# Worked Rounds on a Minibinder for a TonB C-terminal Domain Protein

How does a small protein hold on to a surface made of strand edges, greasy patches and a few charges? The target is a TonB C-terminal domain-containing protein from Gammaproteobacteria. Its site offers open backbone that wants hydrogen-bonding partners, hydrophobic side chains that want cover, and charged residues that want opposite charges. A binder must satisfy all three at once. Every structure and outcome here is computed from modeled complexes, not measured.

Target sequence: MYLRRAILLVASMSVMSFAFAQKVPRSVAPEDLEKYWVLMKASVAGNAPLGGKNMDQSGCAAVSFIVEGNGRASNITVEKVEPPGGLGELARSIAENIEFEPTISNAGRDRVFSSLIFPFNLPADADARQAIMEKCVIPARRWNPKSQQKQ

Starting binder sequence: MSRKKRYRLVVRVEDGNGEVKEFEVEREVDEDAEKFLGEFEIPLDGEKITLRVEMSLSSESKEFSFSLPFGKDGDKLTFKFTLEDLEEEE

Co-folded model of the target and the binder:
């Protein structure tokens, strides 16, 4: 009971500490995502009809996600859609099928929370393009699992 | 006899310097097919990007474009897709 019990208690505390120390993903501004993960494969799984509307309209969608250690996205959230319609689900589908590879400086395959903006069917006019893209800008945020549950 | 329709899916890829490359796939699909799947291998500065595209054959829209940053420098590539029905093309 004496020394053996103490050893078991220390081992149990170590397991509990490890479980509570689950890694929080690194929060990274969208423009800095490429410093950790590079996009190498994408799939536009157009589940056409994605409601069938606004697929040919100029627009954008912004999604946030975690790049996991295997280079796949998880916890994908559609943050902005312009105009309302199917572009959000299209952007989610693209993000689900992105395959990232770590950069040389990220050989450790750090989990990263970040975002991407997907421009769709943008017009040639520069001011029109800017006006659309501005509607999908989201501020850099720290990962917060509790905010995902407020829905 | 199964009836087939022939389509061509063309992708135009524009890089940040305005250079344009064009790739295409042609395939016969069943007349009642709902989707056309294209897969493209696009070279980018010594790397190869894989792009898979599913286009609805029942949609009114036969064109679509989107952009993504690729590679270490975040090179923005713009992809423009056009689905062509080859029965009406010579």
């Amino acid at each position: 009971m004496y020394l053996r019990r103490a050893i078991l208690l220390v081992a149990s505390m170590s397991v509990m500490s490890f479980a509570f120390a689950q890694k929080v993903p690194r929060s990274v501004a969208p423009e800095d995502l490429e410093k950790y993960w590079v996009l190498m494969k994408a799939s536009v799984a157009g589940n056409a009809p994605l409601g069938g509307k606004n697929m040919d309209q100029s627009g954008c969608a912004a999604v946030s996600f975690i790049v996991e250690g295997n280079g796949r996205a998880s916890n994908i959230t559609v943050e902005k859609v312009e105009p309302p319609g199917g572009l959000g689900e299209l952007a989610r589908s693209i993000a689900e099928n992105i395959e990232f590879e770590p950069t040389i400086s990220n050989a450790g395959r750090d989990r990263v929370f970040s975002s991407l903006i997907f421009p769709f069917n943008l017009p040639a006019d520069a001011d029109a393009r800017q006006a659309i893209m501005e509607k999908c800008v989201i501020p850099a945020r720290r990962w917060n699992p509790k905010s995902q549950q407020k829905q | 006899m199964s009836r087939k329709k022939r389509y061509r899916l063309v992708v135009r890829v524009e890089d940040g310097n305005g250079e344009v490359k064009e790739f295409e796939v042609e395939r016969e699909v069943d007349e009642d097919a709902e989707k056309f799947l294209g897969e493209f291998e696009i070279p980018l500065d010594g790397e190869k990007i894989t792009l898979r595209v599913e286009m609805s054959l029942s949609s009114e829209s036969k064109e679509f474009s989107f952009s993504l940053p690729f590679g270490k420098d975040g090179d923005k590539l713009t992809f423009k897709f056009t689905l062509e029905d080859l029965e009406e093309e010579e």

The starting minibinder lays two strands against the target. Binder strand 4, around Thr50 to Ser56, pairs with the target strand running from Met40 to Val44. Binder strand 5, around Phe64 to Pro69, pairs with target residues Pro119 and Asn121, while Phe64, Phe66 and Leu68 cover target Leu39, Val44, Leu90, Phe118 and Phe120. Each round tests mutations on the parent sequence, the best design so far.

## Round 1: Ser65Gly/Pro69Phe

Both positions lie on binder strand 5. What happens when Ser65 loses its side chain and Pro69 becomes a large aromatic?

The double mutant ranks lower than the parent sequence, which stays as it was. Ser65 pairs with target Asn121 through its backbone, and its side chain also hydrogen-bonds to the Asn121 backbone. Gly65 only grazes Phe120 and Asn121. Pro69 rests on target Leu116, whereas Phe69 makes slight contact with Leu39. Glycine has no hydroxyl to replace the lost side-chain bond, which probably contributes, though the two mutations are not separated.

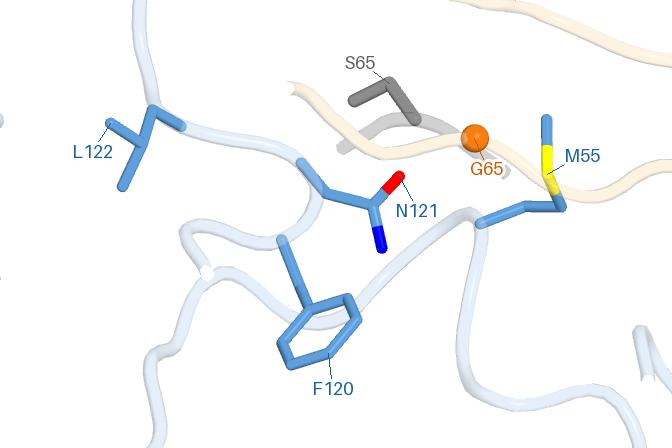
Close-up of Ser65Gly, with the old side chain in gray, the new one in orange and target residues Met55, Phe120, Asn121 and Leu122 in blue. Dashes in these pictures mark polar contacts in a single prediction; the description keeps to bonds found in a majority of the models.

## Round 2: Glu47Ala/Leu51Tyr

Glu47 sits in the loop before binder strand 4, and Leu51 on the strand itself. Can the site do without the acid, and take a tyrosine in place of the leucine?

The pair is expected to reduce affinity, so neither mutation is kept. Glu47 packs against target Met40, and Ala47 has little more than glancing contacts there. Leu51 covers target Ala42, while Tyr51 lies against Gly46 instead. Nearby, Thr50 and Arg52 each lose a backbone bond, to Ala42 and Val44. The larger tyrosine may disturb the strand pairing around it.

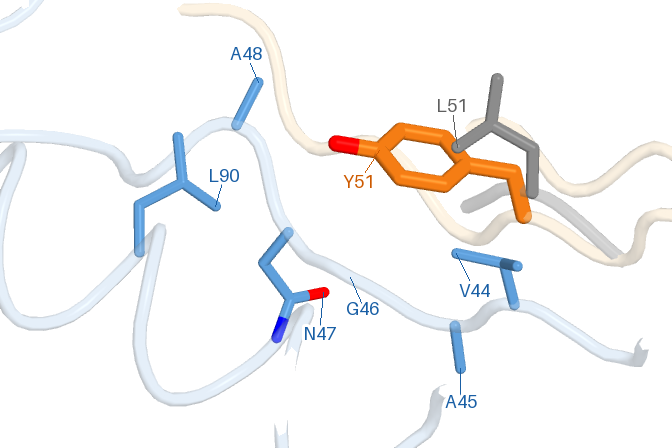
Close-up of Leu51Tyr, with the old binder laid onto the new pose and target residues Val44, Ala45, Gly46, Asn47, Ala48 and Leu90 drawn.

## Round 3: Lys35Tyr/Ile49Arg

Both positions are in binder loops, Ile49 just ahead of strand 4. What might an aromatic and a long, charged side chain do there?

This combination ranks higher, and both mutations enter the parent sequence. Ile49 merely brushes target Met40. Arg49 packs on Met40, and its side chain hydrogen-bonds to the backbone of target Leu39. Residue 35 has no steady contact before or after. Arginine's length and polar end plausibly help, but the round does not isolate it.

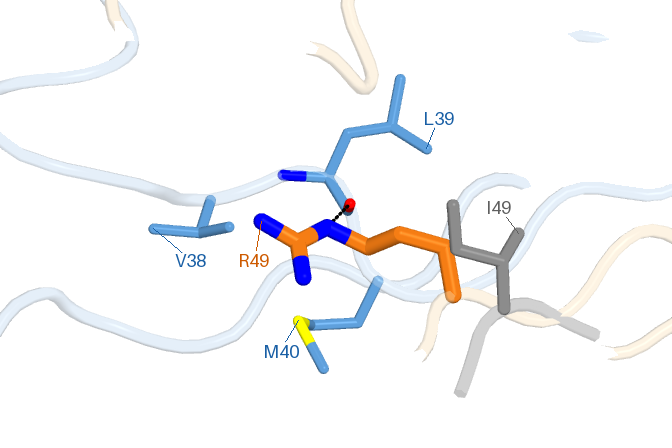
Close-up of Ile49Arg beside target residues Val38, Leu39 and Met40.

## Round 4: Tyr35Lys/Lys72Arg

Does the new Tyr35 matter yet, and does the kind of positive charge at loop position 72 matter?

Together the mutations are predicted to be harmless, with a ranking about level with the parent sequence, which is retained. Residue 35 still has no steady partner. Lys72 and Arg72 both lie near target Glu34 without firm contact. Since both carry a positive charge beside an acid, their similarity is unsurprising.

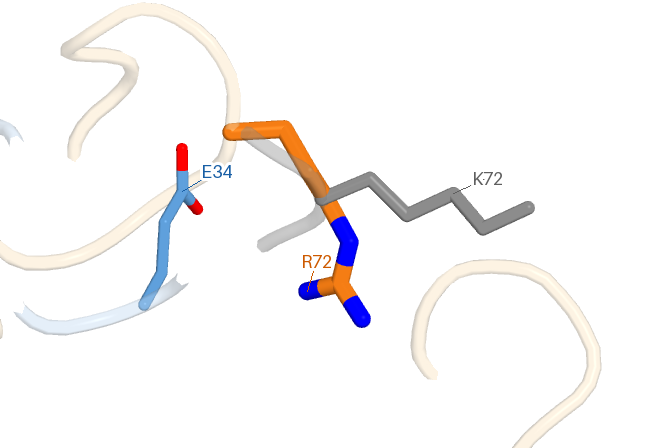
Close-up of Lys72Arg beside target residue Glu34.

## Round 5: Arg49Met/Phe64His

Arg49 reaches the target backbone from its loop, and Phe64 fills a greasy patch from strand 5. What if the first loses its charge and the second becomes a smaller, more polar ring?

The double mutant ranks far lower, and the parent sequence stands. Phe64 packs on target Val44, Gly46, Leu90 and Phe120, while Arg49 holds Leu39 and Met40. With Met49 and His64, the model finds no dependable placement, so there are no new contacts to interpret. Histidine's greater polarity is a likely handicap in so hydrophobic a patch, although Arg49Met may share the blame.

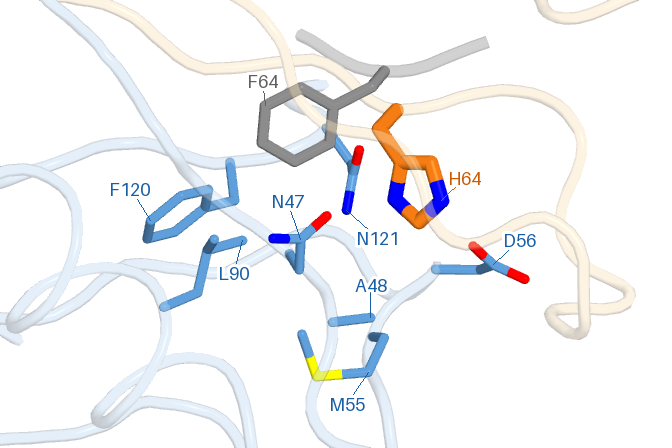
Close-up of Phe64His with target residues Asn47, Ala48, Met55, Asp56, Leu90, Phe120 and Asn121.

## Round 6: Arg49Glu/Glu54Gln

What follows if the charge at position 49 is reversed, while Glu54, in the middle of strand 4, becomes neutral?

The pair is predicted to be strongly harmful, and is dropped. Arg49 gives up its hold on target Leu39 and Met40, leaving Glu49 loosely near Ala42 and Ser43. Glu54 pairs by backbone with target Val44 and Gly46, but Gln54 ends up near Ala48 and Leu50 without firm contact. The whole pose moves, and Thr50 loses its pairing with Met40 and Ala42. Charge reversal at 49 may be one cause; the data cannot apportion it.

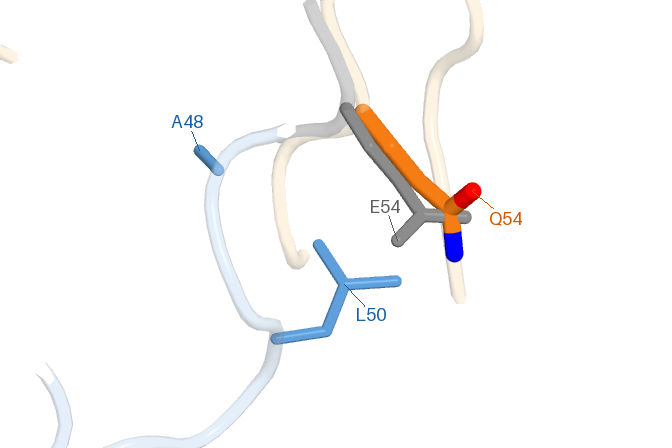
Close-up of Glu54Gln, with the old binder laid onto the new pose and target residues Ala48 and Leu50 drawn.

## Round 7: Phe70Trp/Gly74Lys

Phe70 and Gly74 occupy the loop after strand 5. Can a bigger aromatic and an added positive charge improve on them?

The ranking barely moves, so the parent sequence is unchanged. Phe70 packs on target Leu39. Trp70 does too, and adds a side-chain hydrogen bond to the Leu39 backbone. Gly74 gives a backbone hydrogen bond to target Glu34, which Lys74 exchanges for a salt bridge. Meanwhile binder Pro69 loses its packing on Leu116, so gains and losses may roughly cancel.

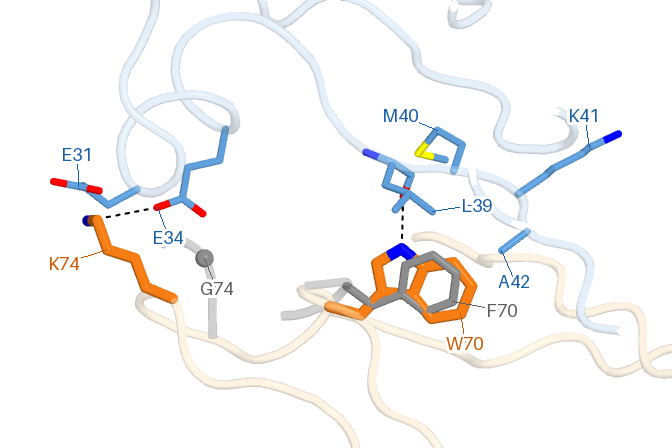
Close-up of Phe70Trp and Gly74Lys with target residues Glu31, Glu34, Leu39, Met40, Lys41 and Ala42.

## Round 8: Ser65Thr/Lys72Asp

Threonine keeps the hydroxyl of Ser65 but adds bulk, and aspartate turns the charge at position 72 negative. Does the site accept both?

The double mutant ranks far lower and is not carried on. Ser65 is bound to target Asn121 through both backbone and side chain, and Lys72 lies near target Glu34. In the new model neither residue has a trustworthy position. An acid facing Glu34 would be expected to repel it, but the cost of the threonine remains unknown.

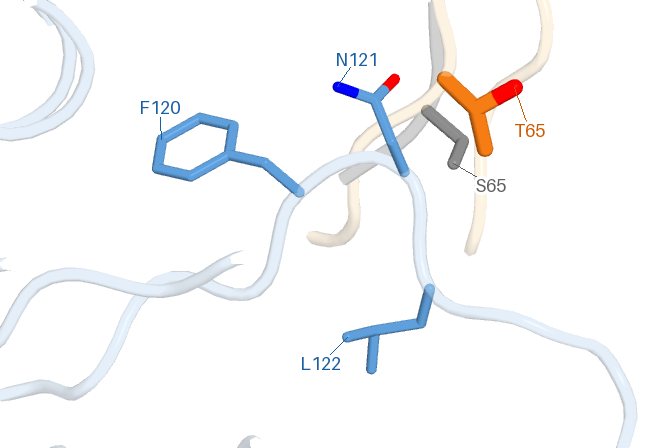
Close-up of Ser65Thr with target residues Phe120, Asn121 and Leu122.

## Round 9: Ser59Asp/Gly74Ser

Ser59 is in the loop between strands 4 and 5. Is a negative charge useful there, with a small serine at position 74?

The pair is expected to reduce affinity, leaving the parent sequence in place. Ser59 hovers by target Asn47, and Asp59 hovers by Asn47 and Lys53. Ser74 preserves the backbone hydrogen bond to target Glu34. These contacts hardly differ, so they do not explain the drop.

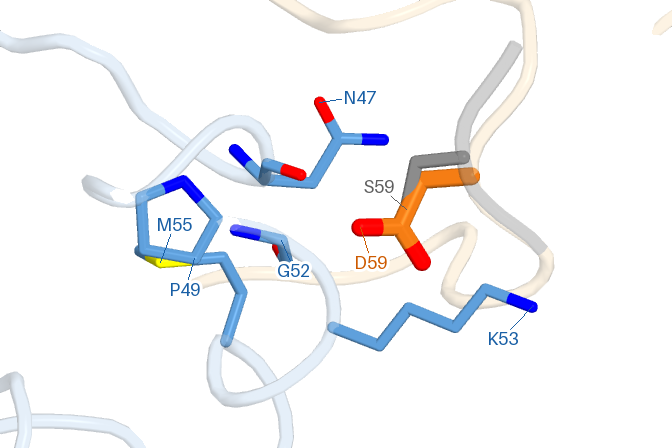
Close-up of Ser59Asp with target residues Asn47, Pro49, Gly52, Lys53 and Met55.

## Round 10: Ser65Ile/Pro69Met

If Ser65 keeps its backbone pairing but becomes greasy, and Pro69 becomes a flexible methionine, is anything lost?

The mutant ranks lower, and the parent sequence is kept. Ile65 retains its backbone bonds to target Asn121 and packs on that residue, but the side-chain hydrogen bond is gone. Pro69 packs on target Leu39 and Leu116, while Met69 only skims Leu39. Isoleucine has no polar group to restore the missing bond, a plausible part of the penalty.

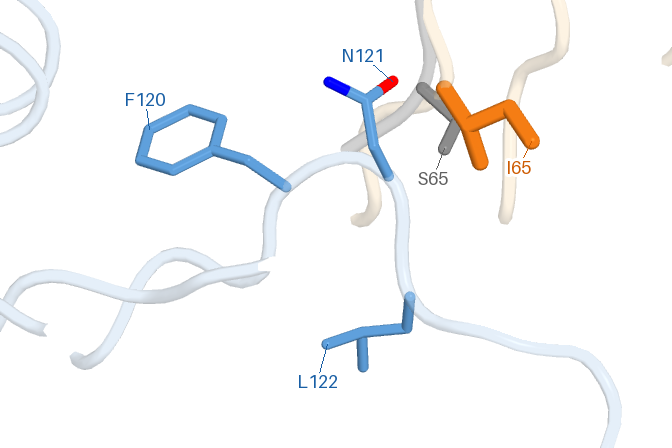
Close-up of Ser65Ile with target residues Phe120, Asn121 and Leu122.

## Round 11: Ser56Asn/Asp73Asn

Ser56 ends strand 4, and Asp73 is a loop acid uncomfortably close to target Glu34. Does it help to enlarge one and neutralize the other?

The change is predicted to be harmless, neither better nor worse in any clear way, and is not adopted. Ser56 makes a backbone hydrogen bond to target Asn47, which Asn56 lacks. Asn73 keeps the backbone bond to Glu34 without the like charge. Relief from that repulsion may offset the contact lost at 56.

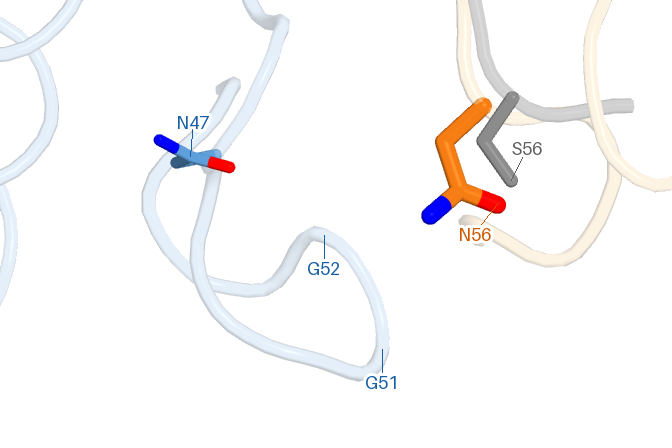
Close-up of Ser56Asn with target residues Asn47, Gly51 and Gly52.

## Round 12: Met55Tyr/Pro69Leu

Met55 points from strand 4, and Pro69 closes strand 5. Will an aromatic and a leucine serve as well?

They rank far lower, and the parent sequence remains. Met55 packs on target Gly46, but Tyr55 only nears Asn47. Pro69 gives up Leu39 and Leu116, with Leu69 drifting toward Ile117 and Met133. The pose shifts, and Arg49 no longer covers Met40. Tyrosine's bulk may fit poorly beside Gly46, though either mutation could be responsible.

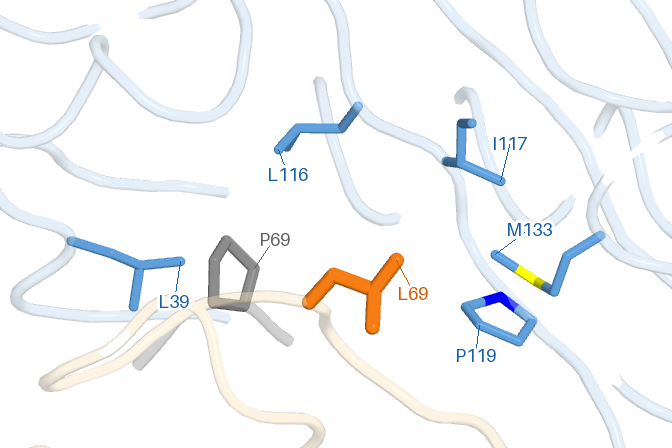
Close-up of Pro69Leu with target residues Leu39, Leu116, Ile117, Pro119 and Met133.

## Round 13: Thr50Asp/Lys76Tyr

Thr50 pairs with the target from strand 4, and Lys76 lies on strand 6, near the edge of the site. What do an acid and an aromatic bring?

The pair is expected to enhance affinity, and both mutations join the parent sequence. Asp50 keeps the backbone bonds to target Met40 and Ala42 and the packing on Lys41. Lys76 has only loose contacts, while Tyr76 packs on target Pro119 and its side chain hydrogen-bonds to the Ile117 backbone. Asp50 also sets a negative charge near Lys41, which may help; the shares are not separated.

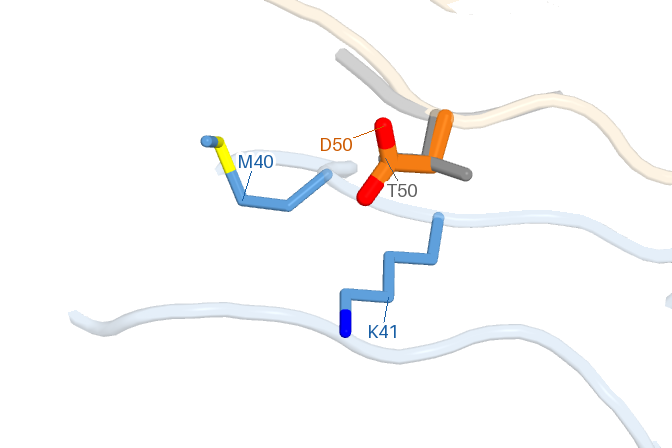
Close-up of Thr50Asp with target residues Met40 and Lys41.

## Round 14: Ser59Ala/Ser61Asn

Both serines sit in the loop joining strands 4 and 5. What if one loses its hydroxyl and the other grows into an amide?

This version ranks higher, and both mutations are carried forward. Ala59 makes no steady contact. Ser61 trades a backbone hydrogen bond to target Asn47 for Asn61 packing on target Met55. The pose shifts: Arg49 releases Leu39 and Met40, while binder Glu34 and Tyr35 now pack on target Leu50, and the Tyr35 side chain hydrogen-bonds to its backbone. The new loop contacts may outweigh those given up.

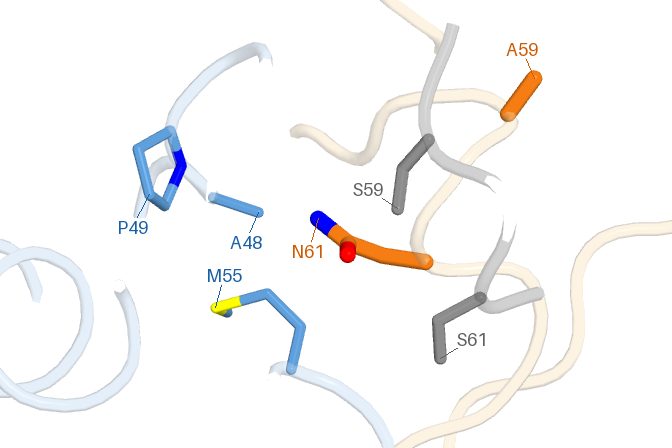
Close-up of Ser61Asn and Ser59Ala, with the old binder laid onto the new pose and target residues Ala48, Pro49 and Met55 drawn.

## Round 15: Glu47Arg/Ser58Leu

Can a reversed charge at 47 and a greasy leucine at loop position 58 gather more contacts, and would that be enough?

The contacts come, yet the design ranks lower, and the parent sequence holds. Arg47 packs on target Met40 and hydrogen-bonds to its backbone, but leaves Lys41, where Glu47 packs. Leu58 covers target Ala48, Leu50 and Met55. In return, Leu51 loses Lys41, Arg52 loses Ser43 and Asn61 loses Met55. Swapping an acid for a base near Lys41 is a plausible cost.

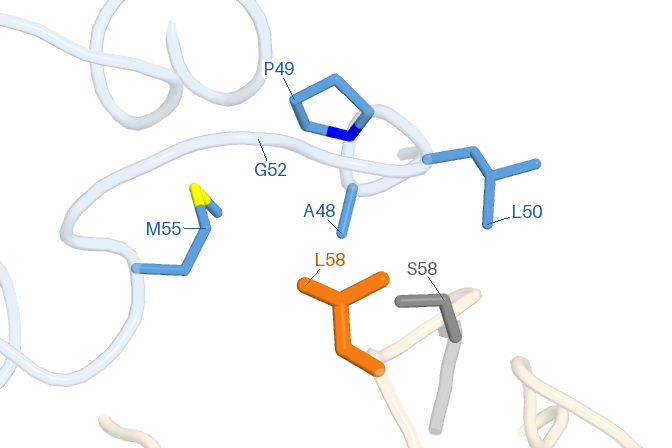
Close-up of Ser58Leu with target residues Ala48, Pro49, Leu50, Gly52 and Met55.

## Round 16: Asp50Thr/Ser56Ala

What if position 50 returns to threonine while Ser56 is trimmed to alanine?

The double mutant is predicted to be harmful and is set aside. Thr50 regains its backbone bonds to target Met40 and Ala42, and Arg49 recovers Leu39 and Met40. However, Ala56 loses the backbone pairing with Gly46 and Ala48, and the shifted pose costs Tyr35 its hold on Leu50. Losing those contacts may outweigh the recovered ones.

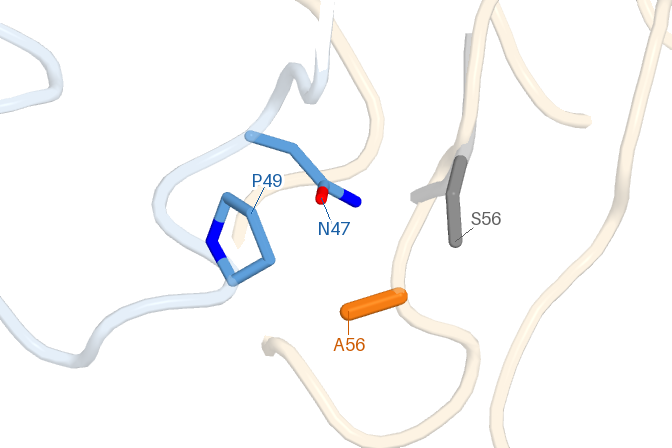
Close-up of Ser56Ala, with the old binder laid onto the new pose and target residues Asn47 and Pro49 drawn.

## Round 17: Asp50Thr/Ser58Leu

Does threonine at 50 fare differently when leucine at 58 is its companion?

It does not: this pair also ranks lower, so Asp50 and Ser58 stay. Thr50 and Arg49 again recover their contacts with target residues 39 to 42, and Tyr35 again loses Leu50. Leu58 finds no steady partner this time. The repeated loss of the Tyr35 contacts fits the repeated drop, without proving its cause.

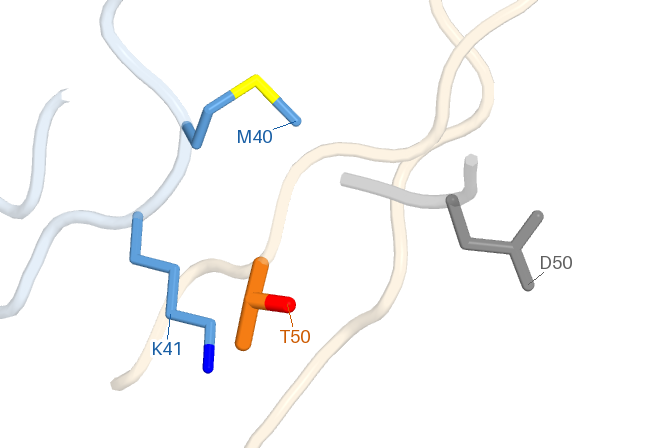
Close-up of Asp50Thr, with the old binder laid onto the new pose and target residues Met40 and Lys41 drawn.

## Round 18: Val25Glu/Glu47Arg

Val25 lies on binder strand 2, away from the target. What if it becomes charged while Glu47 is again reversed?

The mutant ranks far lower, and the parent sequence is unchanged. Residue 25 touches nothing on the target in either form. Glu47 packs on target Lys41, but Arg47 has no steady contact. Leu51 and Phe70 also leave Lys41, and Tyr35 loses its hydrogen bond to Leu50. Like charges near Lys41 may contribute; the contacts cannot reveal what Val25Glu does.

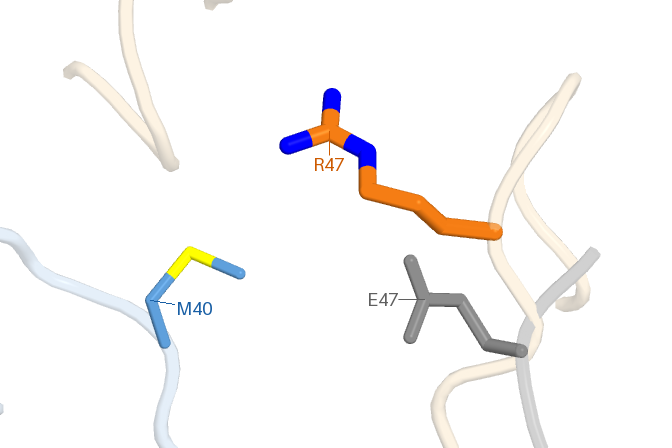
Close-up of Glu47Arg, with the old binder laid onto the new pose and target residue Met40 drawn.

## What this target wants from a binder

The best design is the parent sequence from Round 14, carrying Lys35Tyr, Ile49Arg, Thr50Asp, Ser59Ala, Ser61Asn and Lys76Tyr. It ranks far higher than the starting design.

Final binder sequence: MSRKKRYRLVVRVEDGNGEVKEFEVEREVDEDAEYFLGEFEIPLDGEKRDLRVEMSLSAENKEFSFSLPFGKDGDYLTFKFTLEDLEEEE

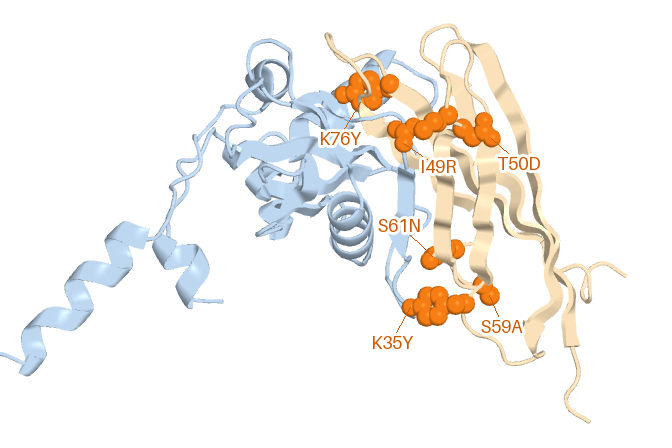
The whole final complex, with the target in pale blue, the binder in pale orange and the side chains that differ from the start as orange spheres.

The predictions favor two paired strands with hydrophobic cover between them. On strand 4, Leu51, Glu54, Met55 and Ser56 hold the target from Lys41 to Ala48, and the replacements tried at 51, 54 and 55 all rank lower in company. Ser56 is less strict: asparagine is tolerated in one background, while alanine falls in another.

On strand 5, position 65 favors serine, whose side chain and backbone both bind Asn121. Glycine, threonine and isoleucine all arrive in losing pairs, so a hydroxyl alone may not suffice. Phe64 and Phe66 should stay aromatic and greasy, though only Phe64 is tested. Pro69 is best left alone, since three larger hydrophobic replacements accompany losses. At position 70 a large aromatic serves, either phenylalanine or tryptophan.

Charge deserves care. An acid at 47 suits target Lys41, and both alanine and arginine there go with lower rankings. Near target Glu34, position 72 tolerates lysine or arginine, while aspartate appears in a much weaker pair. Arg49 is worth keeping, with the caution that its contacts fade in the final pose. Asp50 is also favored, although threonine there makes more contacts.

In the loops, Tyr35 becomes useful only once the pose brings it to Ala48 and Leu50. Alanine at 59 and asparagine at 61 are favored together, whereas aspartate at 59 and leucine at 58 accompany losses. More contact is not automatically better: what the predictions reward is contact that leaves the neighboring strands and loops in place. Because every round changes two residues, these preferences are best tested one mutation at a time.